Minibinder variants against a Helicobacter periplasmic protein

The target is a periplasmic protein from Helicobacter, or possibly one domain of it.

Target sequence: MKKNSTIWLNILVAFALTPYANTQPLKFTVLLTHSTFFKPGQLRIVSENNFPVIITNIILNGGSSCQLPNDFEALGEEMKGARKDIDANTEAQDTEEDYHRFRGLVDLYQQGVLEHQQHLLRLQQTYQTLQTNHAQNNRIQFWRPLKTWQAFETPNPCKPTQLRSITIETLKNGATTYDLNFR

Starting binder sequence: SAIDRLLDAADDLKNPSPEDQAEADEAKEVLEEIKEDIESGSGAMSVEEISDTLRRISFAIREITRKQ

Co-folded model of the target and the binder:
Amino acid sequence: MKKNSTIWLNILVAFALTPYANTQPLKFTVLLTHSTFFKPGQLRIVSENNFPVIITNIILNGGSSCQLPNDFEALGEEMKGARKDIDANTEAQDTEEDYHRFRGLVDLYQQGVLEHQQHLLRLQQTYQTLQTNHAQNNRIQFWRPLKTWQAFETPNPCKPTQLRSITIETLKNGATTYDLNFR
Amino acid sequence: SAIDRLLDAADDLKNPSPEDQAEADEAKEVLEEIKEDIESGSGAMSVEEISDTLRRISFAIREITRKQ
């Protein structure tokens, strides 16, 4: 009598695969801060995604008015700022007048040197990474990795009443657009 | 604390210009906001943001004092 191999296949049947939908919409919080003597008003983008993202472009008002500089220019300014901050903290740490008047701040200035040195190194690495990716795809204008609850800040190029929308494009997770009303 | 020392320094300016007085007043407002954020435990500012803000305020007061 023939062996029925179909019966053995039925014994091995229990492997229905459930499709996994990984189509979570992108989630960001977009804020404007006000200008002060110490800091111009910022456009602040906070990632609320439960996965890391890389912002590769930011388009204000559908491209029709007031745009951010590209990230080459923005990173260049941030690196200049970091170098100035290193120098300022180094000088403040060494000044006898600051030692006597701001005695409780010596450790703060020392911490400032270290923090800004590390920040400068990260900016340099980001700049190099932007160069490589932009050379491969000129639509990549920014390189800003964000983990969950991390924020990107940049000086806001628009008056608050003129900023009507923002589109945030990511490397691998698509794009999202927010309609904005900052009265 | 560093915040209290910066508040005292902002109050101790001698004959500041109207512009320097306005900057000192804004510095005091920012220092009070930081102090309230710390005391409430709200976490609205990170430790790094607070430290950087305190350093910026100290540089502003230092520059005003240098003019005097």
């Amino acid at each position: 009598m023939k062996k029925n191999s179909t019966i053995w296949l039925n014994i091995l049947v229990a492997f229905a695969l459930t499709p996994y939908a990984n189509t979570q919409p992108l989630k960001f919080t977009v804020l404007l801060t006000h200008s002060t003597f110490f800091k111009p008003g910022q456009l602040r983008i906070v990632s609320e995604n439960n996965f890391p993202v890389i912002i590769t472009n930011i388009i204000l008002n559908g491209g029709s008015s007031c745009q951010l500089p590209n990230d080459f220019e923005a990173l260049g300014e941030e690196m200049k700022g970091a170098r100035k901050d290193i120098d300022a903290n180094t000088e403040a740490q060494d000044t006898e007048e600051d030692y006597h008047r701001f005695r409780g701040l010596v450790d703060l200035y020392q911490q400032g040197v270290l923090e800004h040195q590390q920040h400068l190194l990260r900016l340099q690495q980001t700049y190099q990474t932007l160069q490589t990716n932009h050379a491969q795809n000129n639509r990549i204008q920014f390189w800003r990795p964000l983990k969950t609850w991390q924020a990107f800040e940049t000086p806001n190029p628009c008056k608050p009443t003129q900023l009507r929308s923002i589109t945030i494009e990511t490397l691998k997770n698509g794009a999202t657009t927010y309609d904005l009303n900052f009265r | 604390s560093a915040i209290d020392r910066l508040l005292d320094a902002a109050d101790d300016l001698k004959n500041p210009s109207p512009e320097d007085q306005a900057e000192a007043d804004e510095a005091k407002e920012v220092l009070e906001e930081i102090k309230e954020d710390i005391e409430s435990g709200s976490g609205a500012m990170s430790v790094e943001e607070i430290s950087d803000t305190l350093r910026r305020i100290s540089f502003a007061i230092r520059e005003i004092t240098r003019k005097q």

Every structure and every change in binding described here is computed rather than measured.

In which direction does F59H push predicted binding? Steeply downward. In the starting design, F59 on the binder's third helix rests against the target's A88, N89 and Y109. With histidine there, the binder can no longer be placed reliably on the target. Histidine keeps a flat ring but is smaller and more polar, so it probably makes a poor substitute against the alanine methyl group and the tyrosine ring. The starting design remains the incumbent, the best design so far and the one on which the next variant is built.

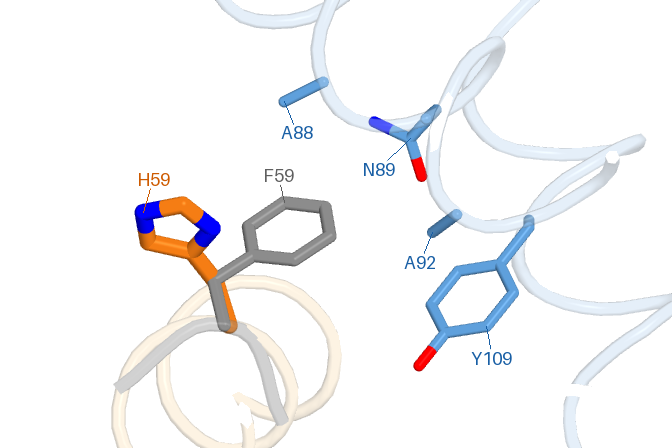
F59H is laid onto the earlier design's pose, with the old side chain in gray, the new one in orange and target residues A88, N89, A92 and Y109 in blue. Here and below, any dashes link polar atoms that lie close in one sampled model; the text counts only contacts that most of the models share.

Is the E48S variant worth synthesizing if the goal is tighter binding? No, it is predicted to bind worse. The binder's E48, on helix 3, only grazes the target's E115, and the serine variant has no dependable modelled pose. Removing an acid from beside another acid might seem harmless, so the contacts do not explain this result. The incumbent keeps E48.

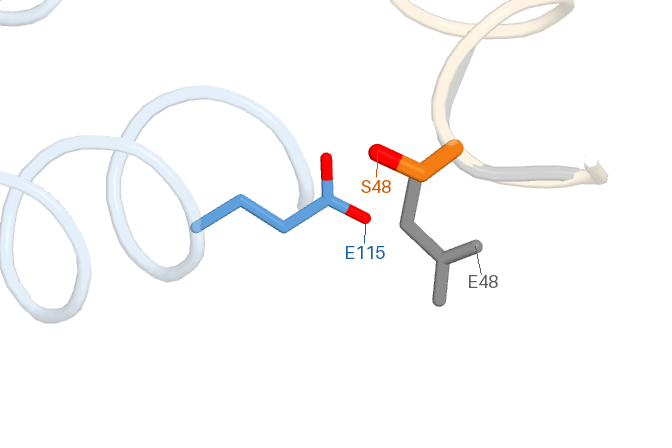
E48S is laid onto the earlier design's pose beside target residue E115.

How does T65F alter the modelled interaction between binder and target? It enhances it. Threonine at this position, near the end of binder helix 3, hardly reaches the target's R101, whereas phenylalanine lies against both R101 and F102. A large ring can cover the hydrocarbon part of an arginine and meet another aromatic group, which may contribute to the gain. Elsewhere, the binder's D52 no longer sits close to the like-charged D85 of the target. T65F is carried forward in the new incumbent.

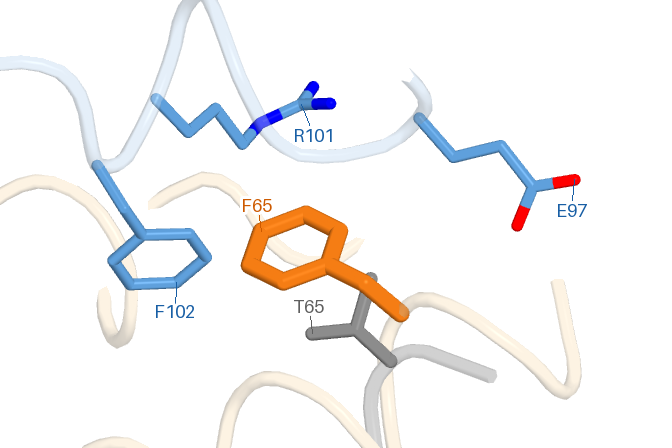
T65F is shown with target residues E97, R101 and F102.

Is the R62Y variant expected to bind the target less well than the incumbent? Yes, far less well. In the incumbent, R62 on binder helix 3 lies along the target's A92, T95 and F102. Tyrosine keeps the contact with F102 and reaches the target's Y99, but gives up A92 and T95. A rigid ring apparently cannot follow the path that the long, flexible arginine takes across this surface. R62 stays.

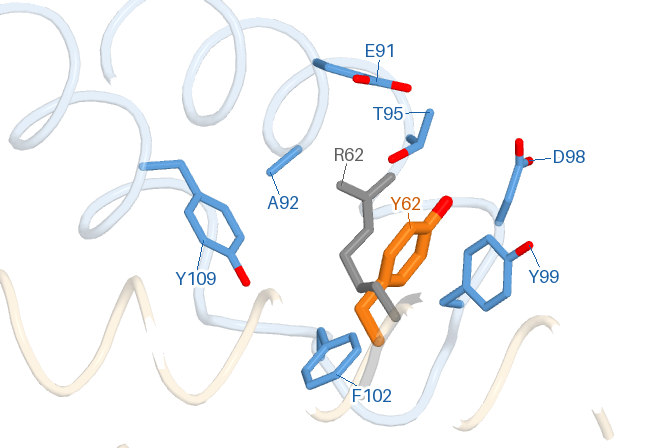
R62Y is shown among target residues that include A92, T95, Y99 and F102.

Does R55P affect how the binder binds the target? It seems to: predicted binding weakens sharply. R55, on binder helix 3, makes a hydrogen bond to the backbone of the target's L108, presses against L108 and G112, and forms a salt bridge with the target's E115. The proline variant yields no trustworthy pose. Proline can supply neither the hydrogen bond nor the charge, and it tends to kink a helix, so the damage could come from lost contacts, a distorted helix or both. The incumbent is unchanged.

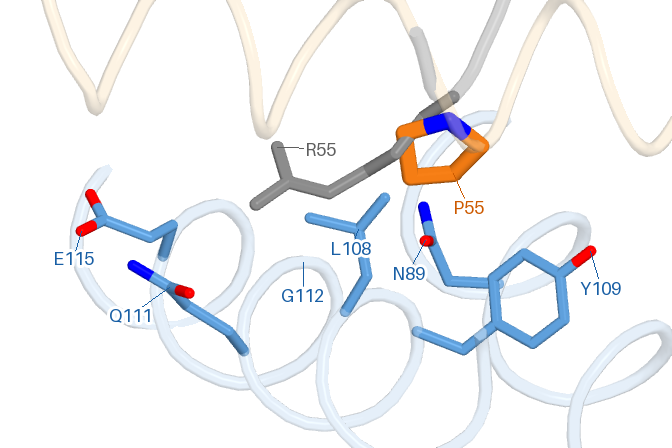
R55P is shown with nearby target residues, including L108, Y109, G112 and E115.

Does F59A help or hurt predicted binding? It hurts a great deal. The binder's F59 now touches the target's A88, N89, A92 and Y109, and cutting it back to a methyl group leaves the binder's placement uncertain. Alanine suits a helix well, so the missing ring is the likelier cause. Taken with F59H, this suggests that the site needs a side chain that is both large and nonpolar. F59 is retained.

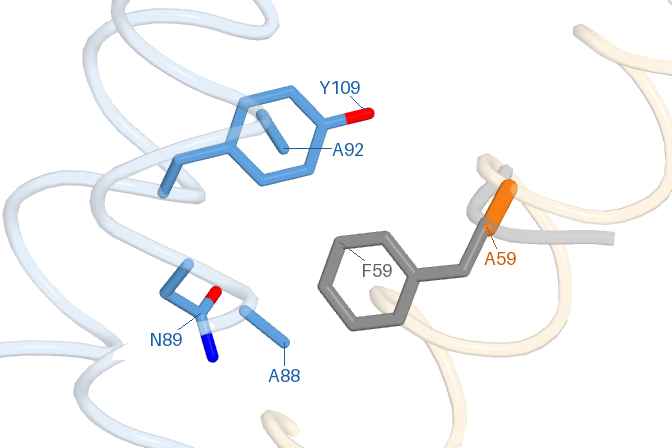
F59A is shown with target residues A88, N89, A92 and Y109.

Which way does R62L move computed binding? Downward, by a wide margin. Of the target residues that the binder's R62 lies against, leucine holds on to F102 and loses A92 and T95. Elsewhere, the binder's R55 gains contact with the target's Y109, and the binder's E49 is no longer near the like-charged E153 of the target, but these shifts do not compensate. Tyrosine and leucine forfeit the same contacts, which suggests that touching F102 is not enough and that arginine's reach, or perhaps its charge, matters. The incumbent keeps R62.

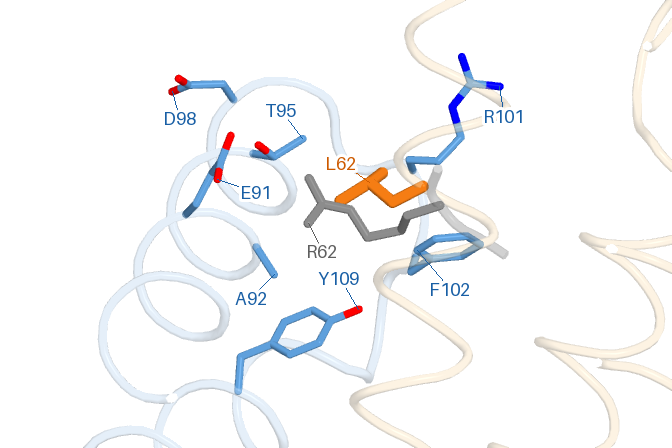
R62L is shown among target residues that include A92, T95, D98 and F102.

Would the I57R variant be worth making for tighter binding? No, the prediction is that it binds worse. I57, on binder helix 3, sits against F38 in a loop of the target, while arginine finds no lasting partner on the target. The binder's V30 also loses its contact with F38, and binder residues R55 and E49 shift as they do with R62L. The likely problem is that a charged side chain replaces part of the nonpolar surface on which the F38 ring rests. I57 stays.

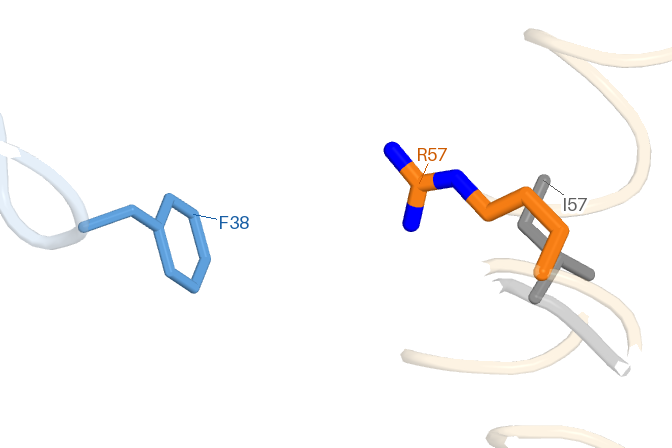
I57R is shown with target residue F38.

What does R5I do to the predicted interaction? It strengthens it. R5, on binder helix 1, contacts only G104 of the target, while isoleucine contacts both G104 and L105. Glycine and leucine offer no charge to pair with an arginine, so a compact nonpolar side chain plausibly suits them better. Farther away, the binder's R62 gains a hydrogen bond to the target's Y109, and the close approach of binder E49 to target E153 disappears, although a salt bridge from binder R56 to target D85 is lost too. R5I joins T65F in the incumbent.

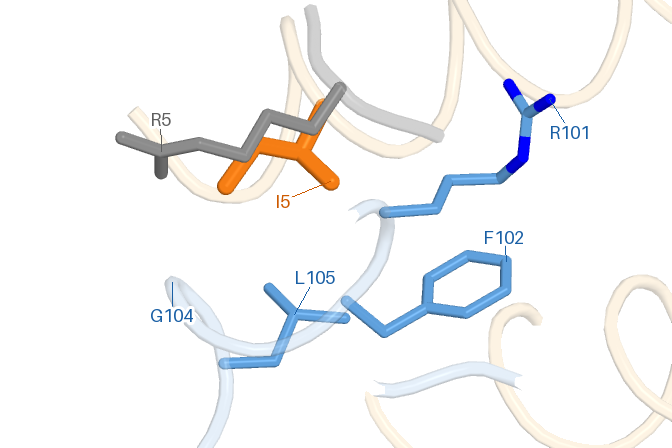
R5I is shown with target residues R101, F102, G104 and L105.

Does the F65N variant bind less well than the incumbent in the prediction? No, about as well. The binder's F65 lies against the target's R101 and F102, whereas asparagine merely brushes F102. The binder's L6 picks up a contact with F102, and its R62 loses a hydrogen bond to the backbone of the target's A92. Since a small polar residue does about as well here, ring packing alone is a doubtful explanation for the earlier gain from T65F. Removing threonine may have mattered, or helix 1 may now make up for the missing ring, and the contacts do not decide between these. The incumbent keeps F65.

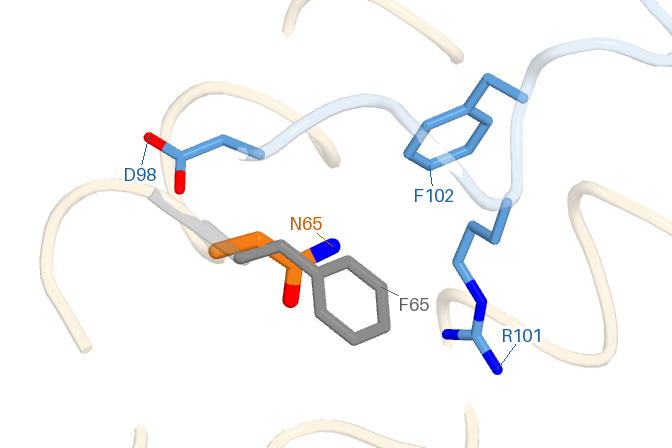
F65N is shown with target residues D98, R101 and F102.

Does S51R make a difference to binding? It appears to: predicted binding improves. Serine, on binder helix 3, scarcely meets the target's L108. Arginine is long enough to lie against L108 and form a salt bridge with the target's E115, so both its hydrocarbon stem and its charged tip find partners. A positive charge may be especially useful here because the binder's own E48 and D52 also lie near E115. On binder helix 2, E19 and A22 gain contacts with the target's F37, and E23 with the target's F38. S51R is carried forward with R5I and T65F.

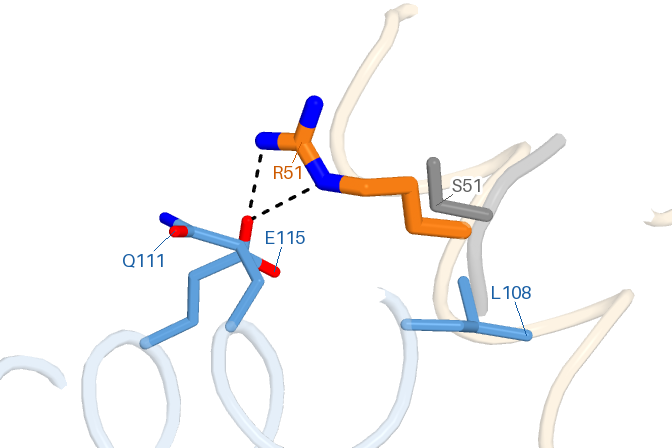
S51R is shown with target residues L108, Q111 and E115.

Is I57L predicted to help or hurt? It hurts badly. The binder's I57 touches the target's F38, and leucine touches both F37 and F38, with binder V30 also coming against F38. However, the binder's E19 and A22 lose their hold on F37, and its A9 parts from the target's R101. Leucine has the same size as isoleucine but branches at a different point, so it may change how the binder seats against the loop, though the contacts do not fully explain so large a drop. Together with I57R, this suggests that shape matters here as well as nonpolar character. I57 is retained.

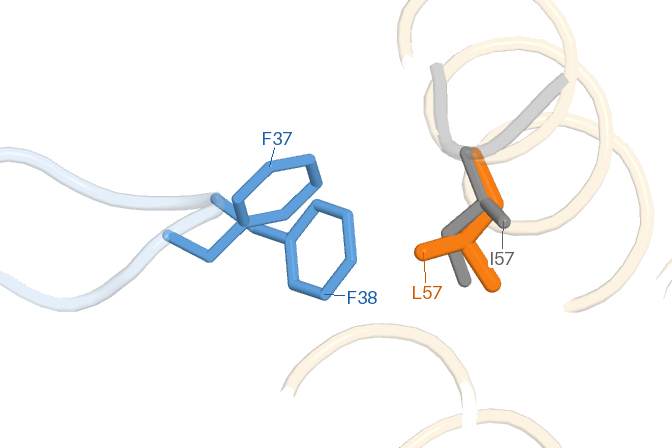
I57L is shown with target residues F37 and F38.

In which direction does L6W send modelled binding? Far downward. L6, on binder helix 1, meets the target's L105 in a simple pairing of leucines. With tryptophan, no convincing arrangement of the complex emerges. The much larger double ring may crowd the target or disturb the packing of the binder's own helices, though neither can be confirmed without a reliable pose. L6 stays.

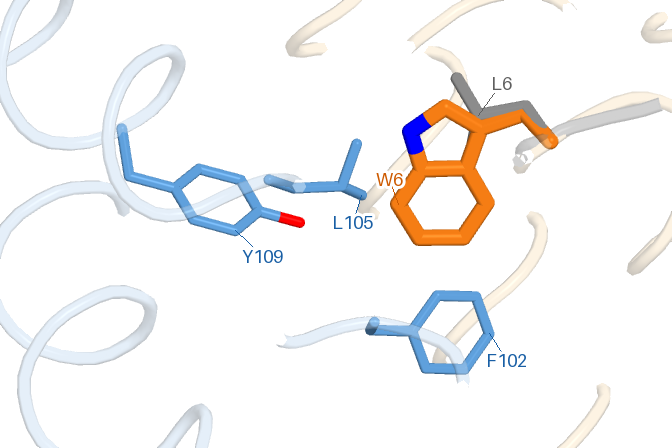
L6W is laid onto the earlier design's pose beside target residues F102, L105 and Y109.

Is S58M a good candidate to synthesize for tighter binding? No, it is expected to bind worse. S58, on binder helix 3, sits against the target's Y109 and makes a hydrogen bond to it. Methionine spreads across the target's F102, L105, L108 and Y109 but loses that bond. New contacts also form from binder L6, R56 and R62 to target F102, F38 and D98, respectively. Against this, binder I5 leaves target G104, binder A9 leaves target R101, and the salt bridge from binder D12 to R101 breaks. The extra bulk probably displaces helix 1, and the added packing does not seem to repay the losses. The incumbent keeps S58.

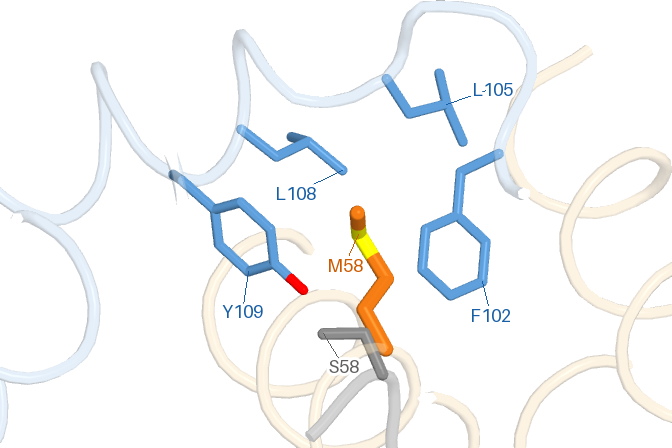
S58M is shown with target residues F102, L105, L108 and Y109.

How does E33Y change the computed interaction? It diminishes it. E33, on binder helix 2, forms a salt bridge with K39 in the target's loop, while tyrosine makes no persistent contact with the target. The binder's E19 and A22 also come away from the target's F37, and its E23 from the target's F38. The charge pair may therefore help hold the rest of helix 2 against the loop. E33 stays.

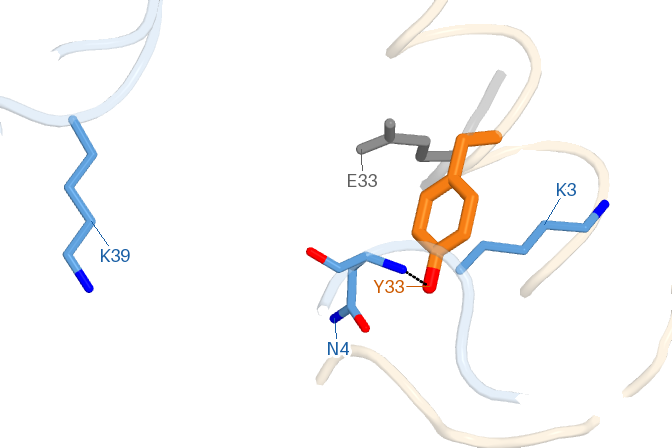
E33Y is shown with target residues K3, N4 and K39.

The best design of the series carries R5I, S51R and T65F, and it is predicted to bind far better than the starting design, with a confidently modelled interface.

Final binder sequence: SAIDILLDAADDLKNPSPEDQAEADEAKEVLEEIKEDIESGSGAMSVEEIRDTLRRISFAIREIFRKQ

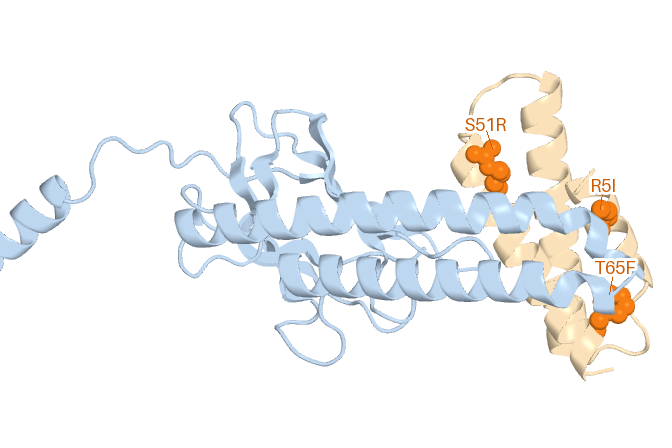
The whole final complex is shown with the target in pale blue, the binder in pale orange and the side chains that differ from the start as orange spheres.

The predictions favor a binder whose third helix fits closely against the target's helical surface. On that binder helix, they favor a large nonpolar ring at 59 against target A88, N89, A92 and Y109, a small hydrogen-bonding residue at 58 facing Y109, and arginine at 62 reaching target A92, F102 and Y109. Arginines at binder positions 51 and 55 suit the target's neighboring L108 and E115, offering packing to one and charge to the other. Binder position 65 is more tolerant: phenylalanine outranks threonine, yet asparagine does about as well as phenylalanine in a later design.

On binder helix 1, the predictions favor medium-sized nonpolar residues, I5 and L6, over the target's G104 and L105 patch. At the target's loop, they favor the binder's I57 against F38 and its acidic E33 opposite K39. The modelled complex also has binder E26 hydrogen bonding to that loop and binder D12 pairing with target R101, though no variant tests either. Glutamate is preferred to serine at binder position 48 for reasons the contacts leave open.

The predictions argue against proline at binder position 55, a smaller or more polar residue at 59, added bulk at 6 or 58, tyrosine or leucine at 62, and tyrosine in place of the acid at 33. At 57 they disfavor arginine and even the closely related leucine. As I57L and S58M show, a side chain can touch more of this target while the binder as a whole is predicted to bind less well.